The target was a bacterial nucleotidyltransferase domain protein.

Target sequence: MEFGLKRIDLEYIIKTIEKFPEIEKAIIFGSRAKGNYKPGSDIDIAIYGEKINFDIVSKLHSNLEEKGPMPYFFDVVDVTHINHKELKEHIERVGKIIYSRIG

Starting antibody Fv, numbered sequentially along each chain: VH: EVQLVQSGAEVKKPGASVKVSCKASGYTFTDSYIHWVRQAPGQGLEWIGGIHPGYGLPFYRRKFQGRVTMTADTSTSTVYMELSSLRSEDTAVYYCAREYEEESYSFAYWGQGTLVTVSS VL: DVQVTQSPSSLSASVGDRVTITCRSSQSIGPYVPFFTLSWYLHKPGKAPQLLIYEASNRFSGVPDRFSGSGSGTDFTLTISSLQPEDFATYYCQQSQLLHNTFGQGTKVEIK

Here is the predicted structure of the unmutated complex.
């Protein structure tokens, strides 16, 4: 069980991200990447891509949290377009890549 | 106890499709991945893809993406693998297999195999 | 895709010999890859493959203790400490990553 997630749940997350051609890379960060999570901890996902916009973030979030079979809450961050240096550095330091297009 | 029983041999022409079934018994069908592995004459084992029947989540080797479809019917505890646009190099014995336990990824339980022959 | 190469592709051996087969992947299998596993199978013509070793070093139920697996990262080894007549077969390693599985090309173990 990686990131405190069942294999099927992690694979579902990845397959959902794959549906969005605008997303070039995705990273799990936060407590699940650091290993200090609790069973109910959110799943923090950073996405990268020049064509990502708010609609993409909202649709991905909805597909994971509202339409998916999982009991988790998700936090989806567009790292390519966010202007938050400390958050970007944090994600790059502790994040674990889970998806890379053309990989 | 765990059993995987596959459909019978098939003979197909190039360009056709084939659908092989794998009926599972002896465990909770929706809890475990089922995979498909083939072996062409004189060749090694080749993983095609798999499916999680509980989530209905298929995943395919990149080589087969666009030609293969895997589905599960929970009412009959049966997984299907359909391979389209058949070519002579698709002639092989096709196996379904179940993983040993959750998180192991190892294929412990195998069907008897289904010979698919593609010839003009 | 990950490339998985077994060595040797074939070998000839006698009953009682120690046999070593290696498996190398083109990518590291590390602790932060949630889909890491390496398995070994025995395959005889006309029969389904049989699982020998799971998670690199664990013998599957009923597998004789002459079979052992070891290794980590990109390099893994199957060892048969004293080859028996029933061990003449083709052996495959299987590397798993998230959403992907890859068999090695196989190693045929033949009677000398």
């Amino acid at each position: 069980m990686e990131f405190g997630l069942k294999r099927i749940d992690l694979e579902y997350i990845i397959k959902t991200i794959e549906k969005f051609p605008e997303i070039e890379k995705a990273i799990i960060f936060g407590s699940r990447a650091k290993g200090n999570y609790k069973p109910g901890s959110d799943i923090d996902i950073a996405i990268y891509g020049e064509k990502i916009n708010f609609d993409i973030v909202s649709k991905l979030h909805s597909n994971l949290e509202e339409k998916g079979p999982m009991p988790y809450f998700f936090d989806v961050v567009d790292v390519t377009h966010i202007n938050h240096k400390e958050l970007k550095e944090h994600i790059e330091r502790v994040g674990k890549i889970i998806y890379s297009r053309i990989g | 106890e765990v059993q995987l029983v596959q459909s019978g041999a098939e003979v197909k022409k190039p360009g056709a499709s084939v659908k092989v079934s794998c009926k599972a018994s002896g465990y909770t069908f929706t809890d475990s991945y089922i995979h498909w592995v083939r072996q062409a004459p004189g060749q090694g084992l080749e993983w095609i893809g798999g499916i999680h029947p509980g989530y209905g989540l298929p995943f395919y080797r990149r080589k087969f993406q666009g030609r293969v479809t895997m589905t599960a019917d929970t009412s009959t505890s049966t997984v299907y693998m359909e391979l389209s646009s058949l070519r002579s190099e698709d002639t092989a014995v096709y196996y379904c297999a179940r993983e040993y336990e959750e998180e192991s990824y190892s294929f412990a339980y195998w069907g008897q195999g289904t010979l698919v022959t593609v010839s003009s | 895709d990950v490339q998985v190469t077994q060595s040797p592709s074939s070998l000839s051996a006698s009953v009682g010999d120690r046999v070593t087969i290696t498996c190398r992947s083109s990518q590291s299998i590390g602790p932060y890859v949630p889909f890491f596993t390496l398995s070994w199978y025995l395959h005889k013509p006309g029969k389904a493959p049989q699982l020998l070793i799971y998670e690199a070093s664990n013998r599957f139920s009923g597998v004789p203790d002459r079979f052992s697996g070891s290794g980590s990262g990109t390099d893994f080894t199957l060892t048969i400490s004293s080859l028996q007549p029933e061990d003449f077969a083709t052996y495959y390693c299987q590397q798993s990553q998230l959403l992907h599985n890859t068999f090695g090309q196989g190693t045929k173990v033949e009677i000398k």

All structures and binding outcomes described here were computed, not measured.

## Mutant 1: light 97

Changing Q to G at light position 97 was predicted to be beneficial. The glutamine had made no stable contact, and the glycine only grazed target E11, so direct contacts hardly explained the gain. Glycine allows unusual backbone angles and may have helped the CDR-L3 loop settle. This mutant became the current lead.

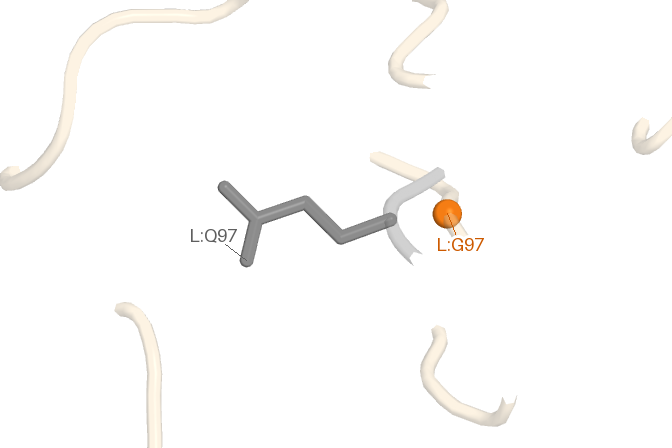
Q (gray) to G (orange) at light position 97, with no target residue (blue in close-ups) near enough to draw. Only one of the repeated predictions is pictured each time, with dashes for its possible hydrogen bonds; only those that persist from model to model count as bonds in the text.

## Mutant 2: heavy 58, 102 and 105

Predicted affinity increased with three heavy changes: P to T at position 58, E to P at 102 and Y to P at 105. Heavy P102 made a backbone hydrogen bond to target R7, where the glutamate had made no lasting contact, while heavy S104 lost such a bond. Heavy 105 still lay against R7, heavy 58 still brushed target K15, and light P31 gained packing against target S100. The new prolines may have stiffened CDR-H3, but no change was tested alone. All three were carried forward.

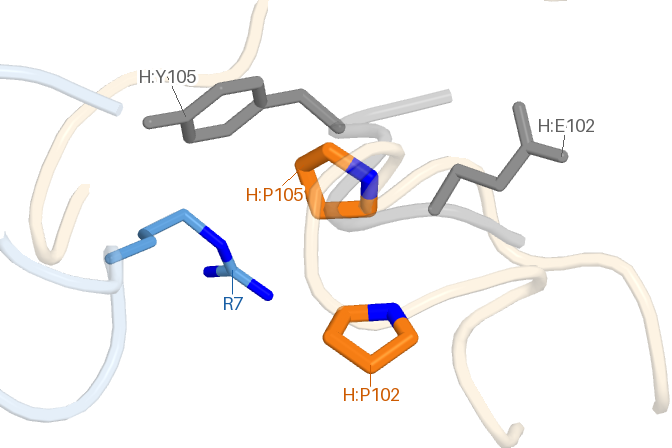
Y to P at heavy position 105 and E to P at 102, beside target R7.

## Mutant 3: heavy 33 and 103

Y to R at heavy position 33, with E to S at heavy 103, was predicted to be strongly deleterious. The tyrosine had rested against target I8 and E11, hydrogen bonding to the latter. Arginine formed a salt bridge with E11 but brought positive charge close to target R7. Serine lost the glutamate's bond to the R7 backbone, and heavy Y55 lost hold of target D9 and Y12. Repulsion and lost contacts plausibly outweighed the salt bridge, and neither change was kept.

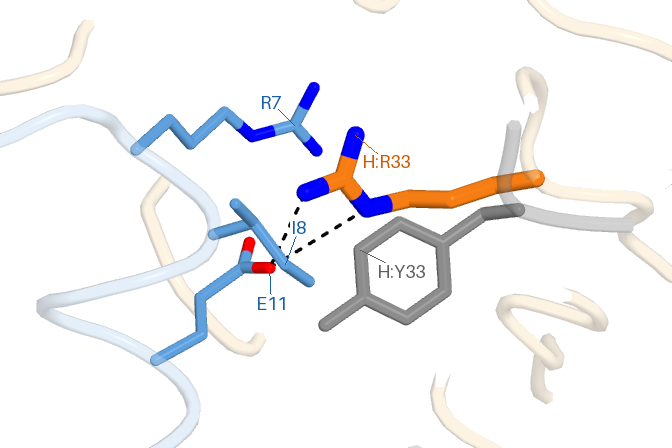
Y to R at heavy position 33, with target R7, I8 and E11.

## Mutant 4: light 99

The predicted effect of L to N at light position 99 was negative. Leucine had covered target E11, I14 and K15 and made a backbone hydrogen bond to E11, whereas asparagine merely skimmed I14. New packing between heavy F59 and target E11 came with losses at heavy Y55 and light P31. Even charged residues have nonpolar stems, which probably helped this patch suit leucine. The current lead stood.

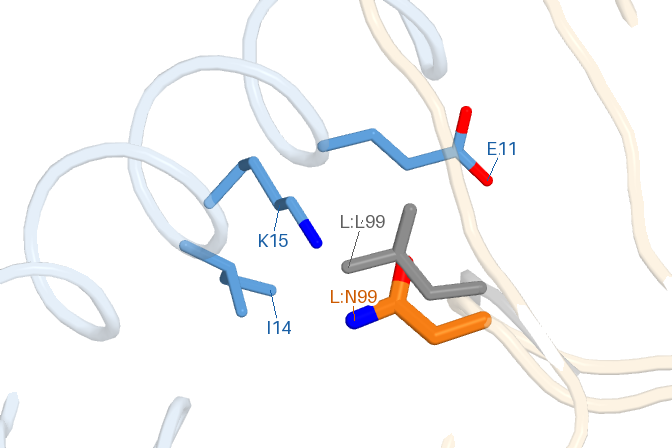
L to N at light position 99, with target E11, I14 and K15.

## Mutant 5: heavy 102, light 35 and 99

A mutant combining P to T at heavy position 102, F to Y at light 35 and L to S at light 99 underperformed in silico. Threonine preserved the backbone bond to target R7, but light 35 lost its packing there. Serine, small and polar, kept only faint contact with target E11 and I14. This echoed mutant 4, though the other changes may have contributed. All were dropped.

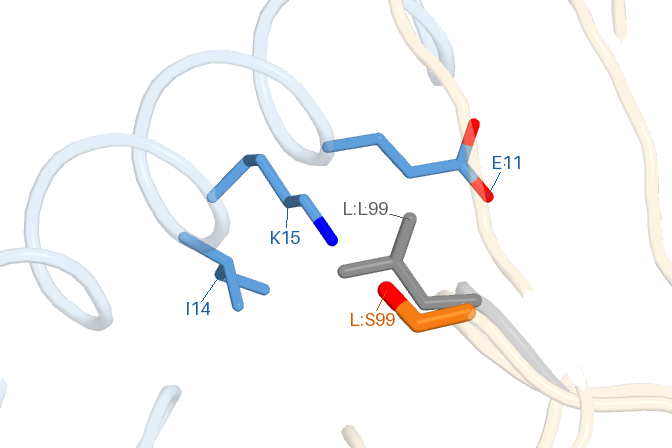
L to S at light position 99, with target E11, I14 and K15.

## Mutant 6: light 98

With L to E at light position 98, predicted affinity decreased. Leucine had sat against target L10 and E11. Glutamate found no stable contact, and neighbouring light L99 lost its backbone bond to E11. An acid was probably a poor match for a nonpolar residue beside another acid, and the leucine stayed.

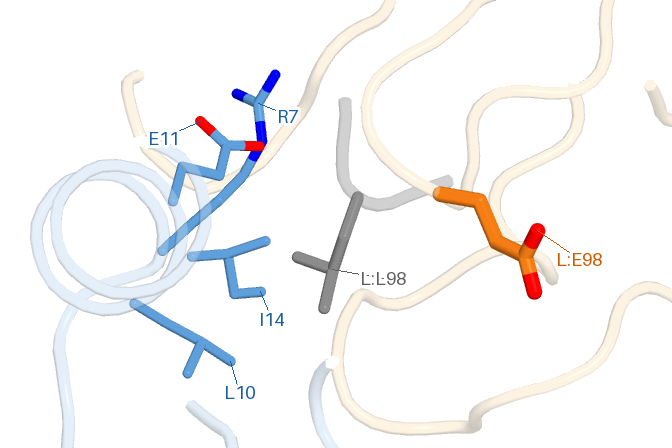
L to E at light position 98, with target R7, L10, E11 and I14.

## Mutant 7: heavy 33, light 35

Y to T at heavy position 33 and F to P at light 35 made the antibody more likely to bind, by the model. Threonine gave up the tyrosine's contacts with target I8 and E11, while light 35 moved from target R7 to E2. Heavy E103 reached target M1, and light G97 gained a backbone hydrogen bond to R7 as heavy P102 lost its own. The rearrangement apparently repaid the loss of a well-connected tyrosine, though neither change could be credited alone. This became the current lead.

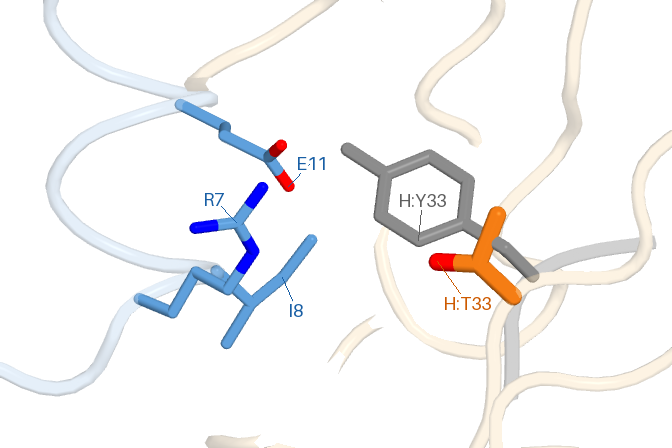
Y to T at heavy position 33, with target R7, I8 and E11.

## Mutant 8: light 31 and 99

P to Q at light position 31, paired with L to Y at light 99, was predicted to be deleterious. Glutamine lost only a marginal contact with target S100. Tyrosine lay against target I14, K15 and E18 but lacked leucine's packing and backbone bond with E11, and light L98 left target L10. Despite new contacts from heavy F59 and light V33, the larger ring may have displaced the loop. The pair was discarded.

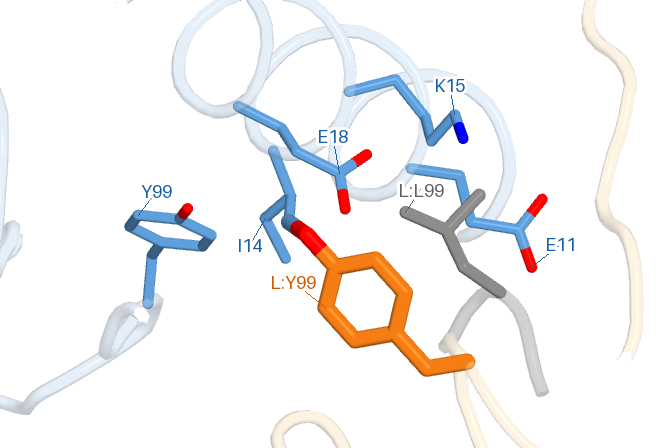
L to Y at light position 99, with target E11, I14, K15, E18 and the target's own Y99.

## Mutant 9: light 31

P to R at light position 31 was predicted to be neutral. Proline had scarcely reached target S100, and arginine made no persistent contact, suggesting that little depended on this side chain. The current lead was unchanged.

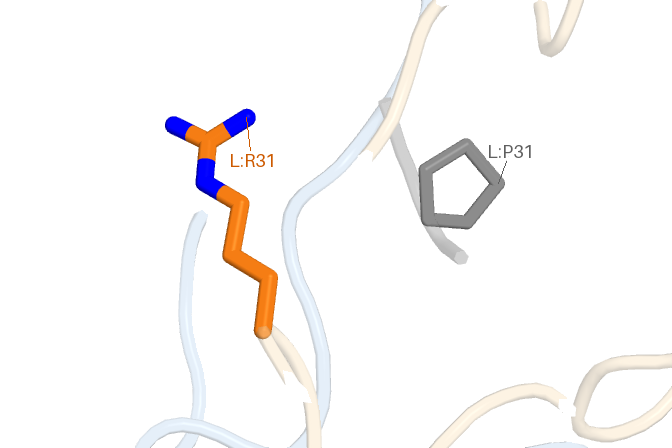
P to R at light position 31, with the old binder overlaid on the new pose and no target residue near enough to draw.

## Mutant 10: heavy 55 and 103, light 99

Y to F at heavy position 55, E to D at heavy 103 and L to D at light 99 sharply decreased predicted affinity. Phenylalanine still met target I8, Y12 and P69 and added M70, but without a hydroxyl it lost the hydrogen bond to D9. Heavy D103 retained the bond to the target R7 backbone. Light D99 lost leucine's contacts and sat near the like charge of target E18, although heavy F59 gained packing nearby. Earlier results made light 99 a likely contributor, but its share was unresolved. None was kept.

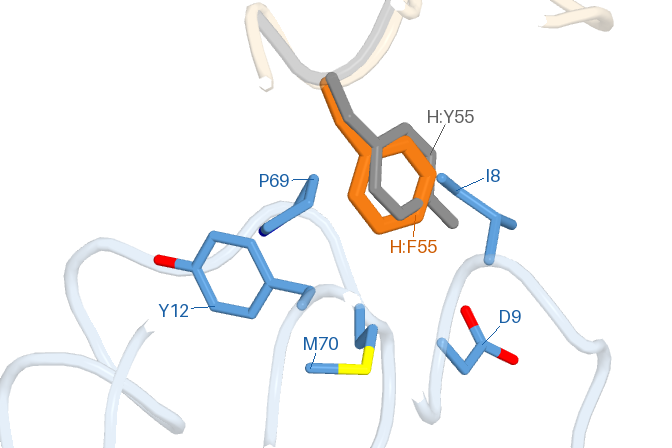
Y to F at heavy position 55, with target I8, D9, Y12, P69 and M70.

## Mutant 11: heavy 52, light 31

H to Y at heavy position 52, with P to R at light 31, left predicted affinity about the same. Either ring rested against target I8, while light 31 exchanged a glancing contact with target S100 for one with I97. The interface had changed little, and the current lead remained.

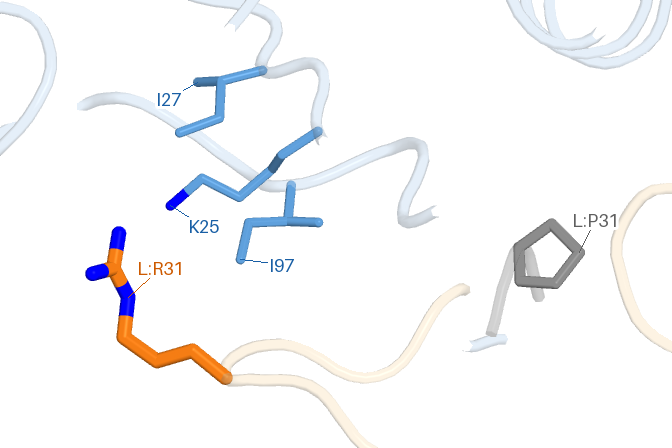
P to R at light position 31, with the old binder overlaid on the new pose near target K25, I27 and I97.

## Mutant 12: light 98

The predicted effect of L to Y at light position 98 was neutral. Tyrosine preserved leucine's packing against target R7, L10, E11 and I14 and added E2. Together with mutant 6, this suggested that the site needed nonpolar surface but gained little from extra size. Leucine was retained.

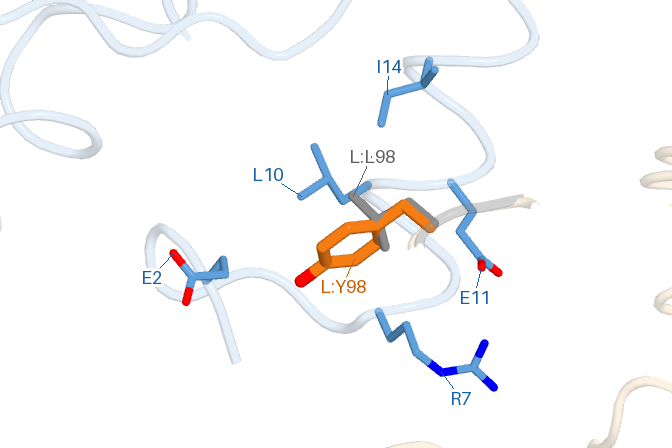
L to Y at light position 98, with target E2, R7, L10, E11 and I14.

## Mutant 13: light 31 and 97

P to L at light position 31 and G to Q at light 97 made binding less likely, by the model. Leucine lost proline's faint contact with target S100. Restoring glutamine removed the backbone bonds from light 97 to target R7 and from light L99 to target E11. Given mutants 1 and 9, losing glycine was the likelier cause. Both changes were dropped.

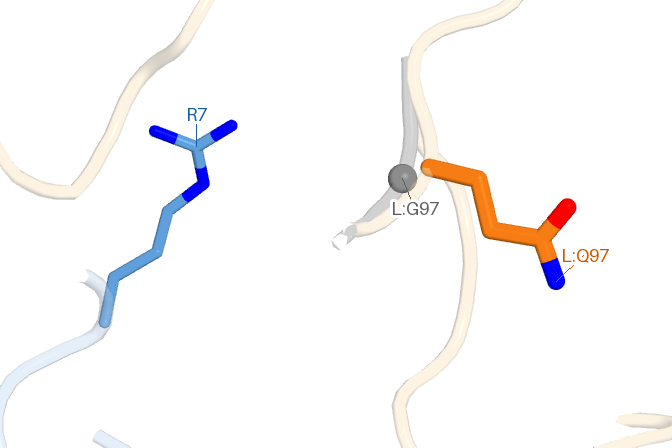
G to Q at light position 97, beside target R7.

## Mutant 14: light 31 and 33

With P to R at light position 31 and V to Q at light 33, the mutant roughly matched the current lead in silico. Arginine reached target G103 and hydrogen bonded to its backbone, and light Y32 bonded to target E2, but glutamine lost valine's packing against target I98. These effects may have cancelled or simply been small. Neither change was adopted.

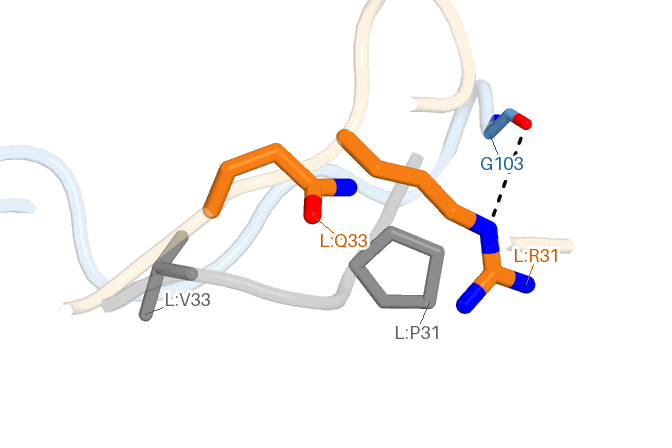
P to R at light position 31 and V to Q at 33, with the old binder overlaid on the new pose near target G103.

## Mutant 15: heavy 57

L to R at heavy position 57 was predicted to be strongly deleterious. Leucine had nestled against target E11, Y12 and K15. The mutant could not be placed reliably on the target, so its contacts offered no explanation. Crowding or repulsion from K15 was possible, and the change was rejected.

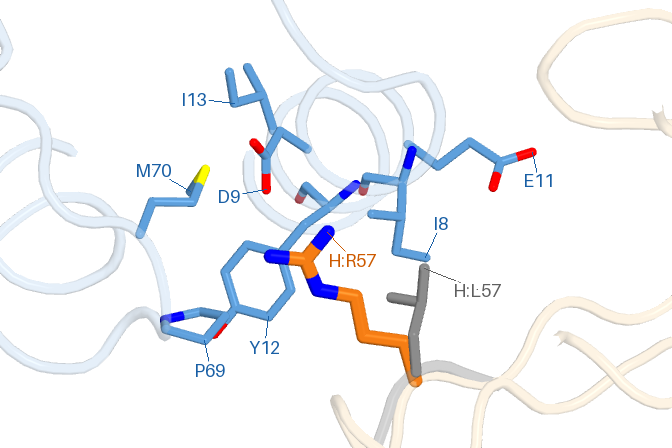
L to R at heavy position 57, overlaid on the earlier design's pose near target I8, D9, E11, Y12, I13, P69 and M70.

## The final design and the target's preferences

Mutant 7 was the best overall and far outperformed the starting antibody in silico. It carried heavy T33, T58, P102 and P105, together with light P35 and G97, and its interface was modelled with confidence.

Final sequence: VH: EVQLVQSGAEVKKPGASVKVSCKASGYTFTDSTIHWVRQAPGQGLEWIGGIHPGYGLTFYRRKFQGRVTMTADTSTSTVYMELSSLRSEDTAVYYCAREYEPESPSFAYWGQGTLVTVSS VL: DVQVTQSPSSLSASVGDRVTITCRSSQSIGPYVPPFTLSWYLHKPGKAPQLLIYEASNRFSGVPDRFSGSGSGTDFTLTISSLQPEDFATYYCQQSGLLHNTFGQGTKVEIK

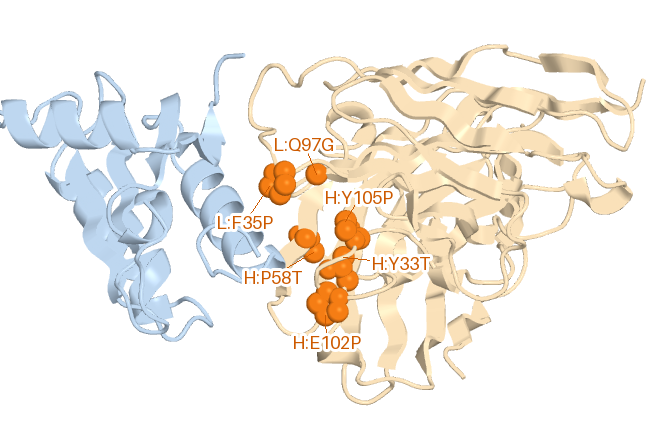
The final complex, with the target pale blue, the binder pale orange and side chains that differ from the start as orange spheres.

The predictions favored covering the target helix from R7 to K15 with nonpolar side chains, supported by backbone hydrogen bonds. The clearest preferences were glycine at light 97, leucine or tyrosine at light 98, and leucine at both light 99 and heavy 57.

The modelled interface also used a ring at heavy 52 against target I8, heavy Y55 bonding to target D9, and heavy E103 bonding to the target R7 backbone. Evidence for these came from combined changes, as it did for the favored prolines and heavy T33. At the edge, light 31 tolerated arginine without predicted benefit.

The predictions disfavored small polar residues at light 99, and probably bulky rings there too, as well as glutamine at light 97. They also argued against replacing a packed leucine with a charged residue, or placing a charge near a like one on the helix, even when a salt bridge was available next door.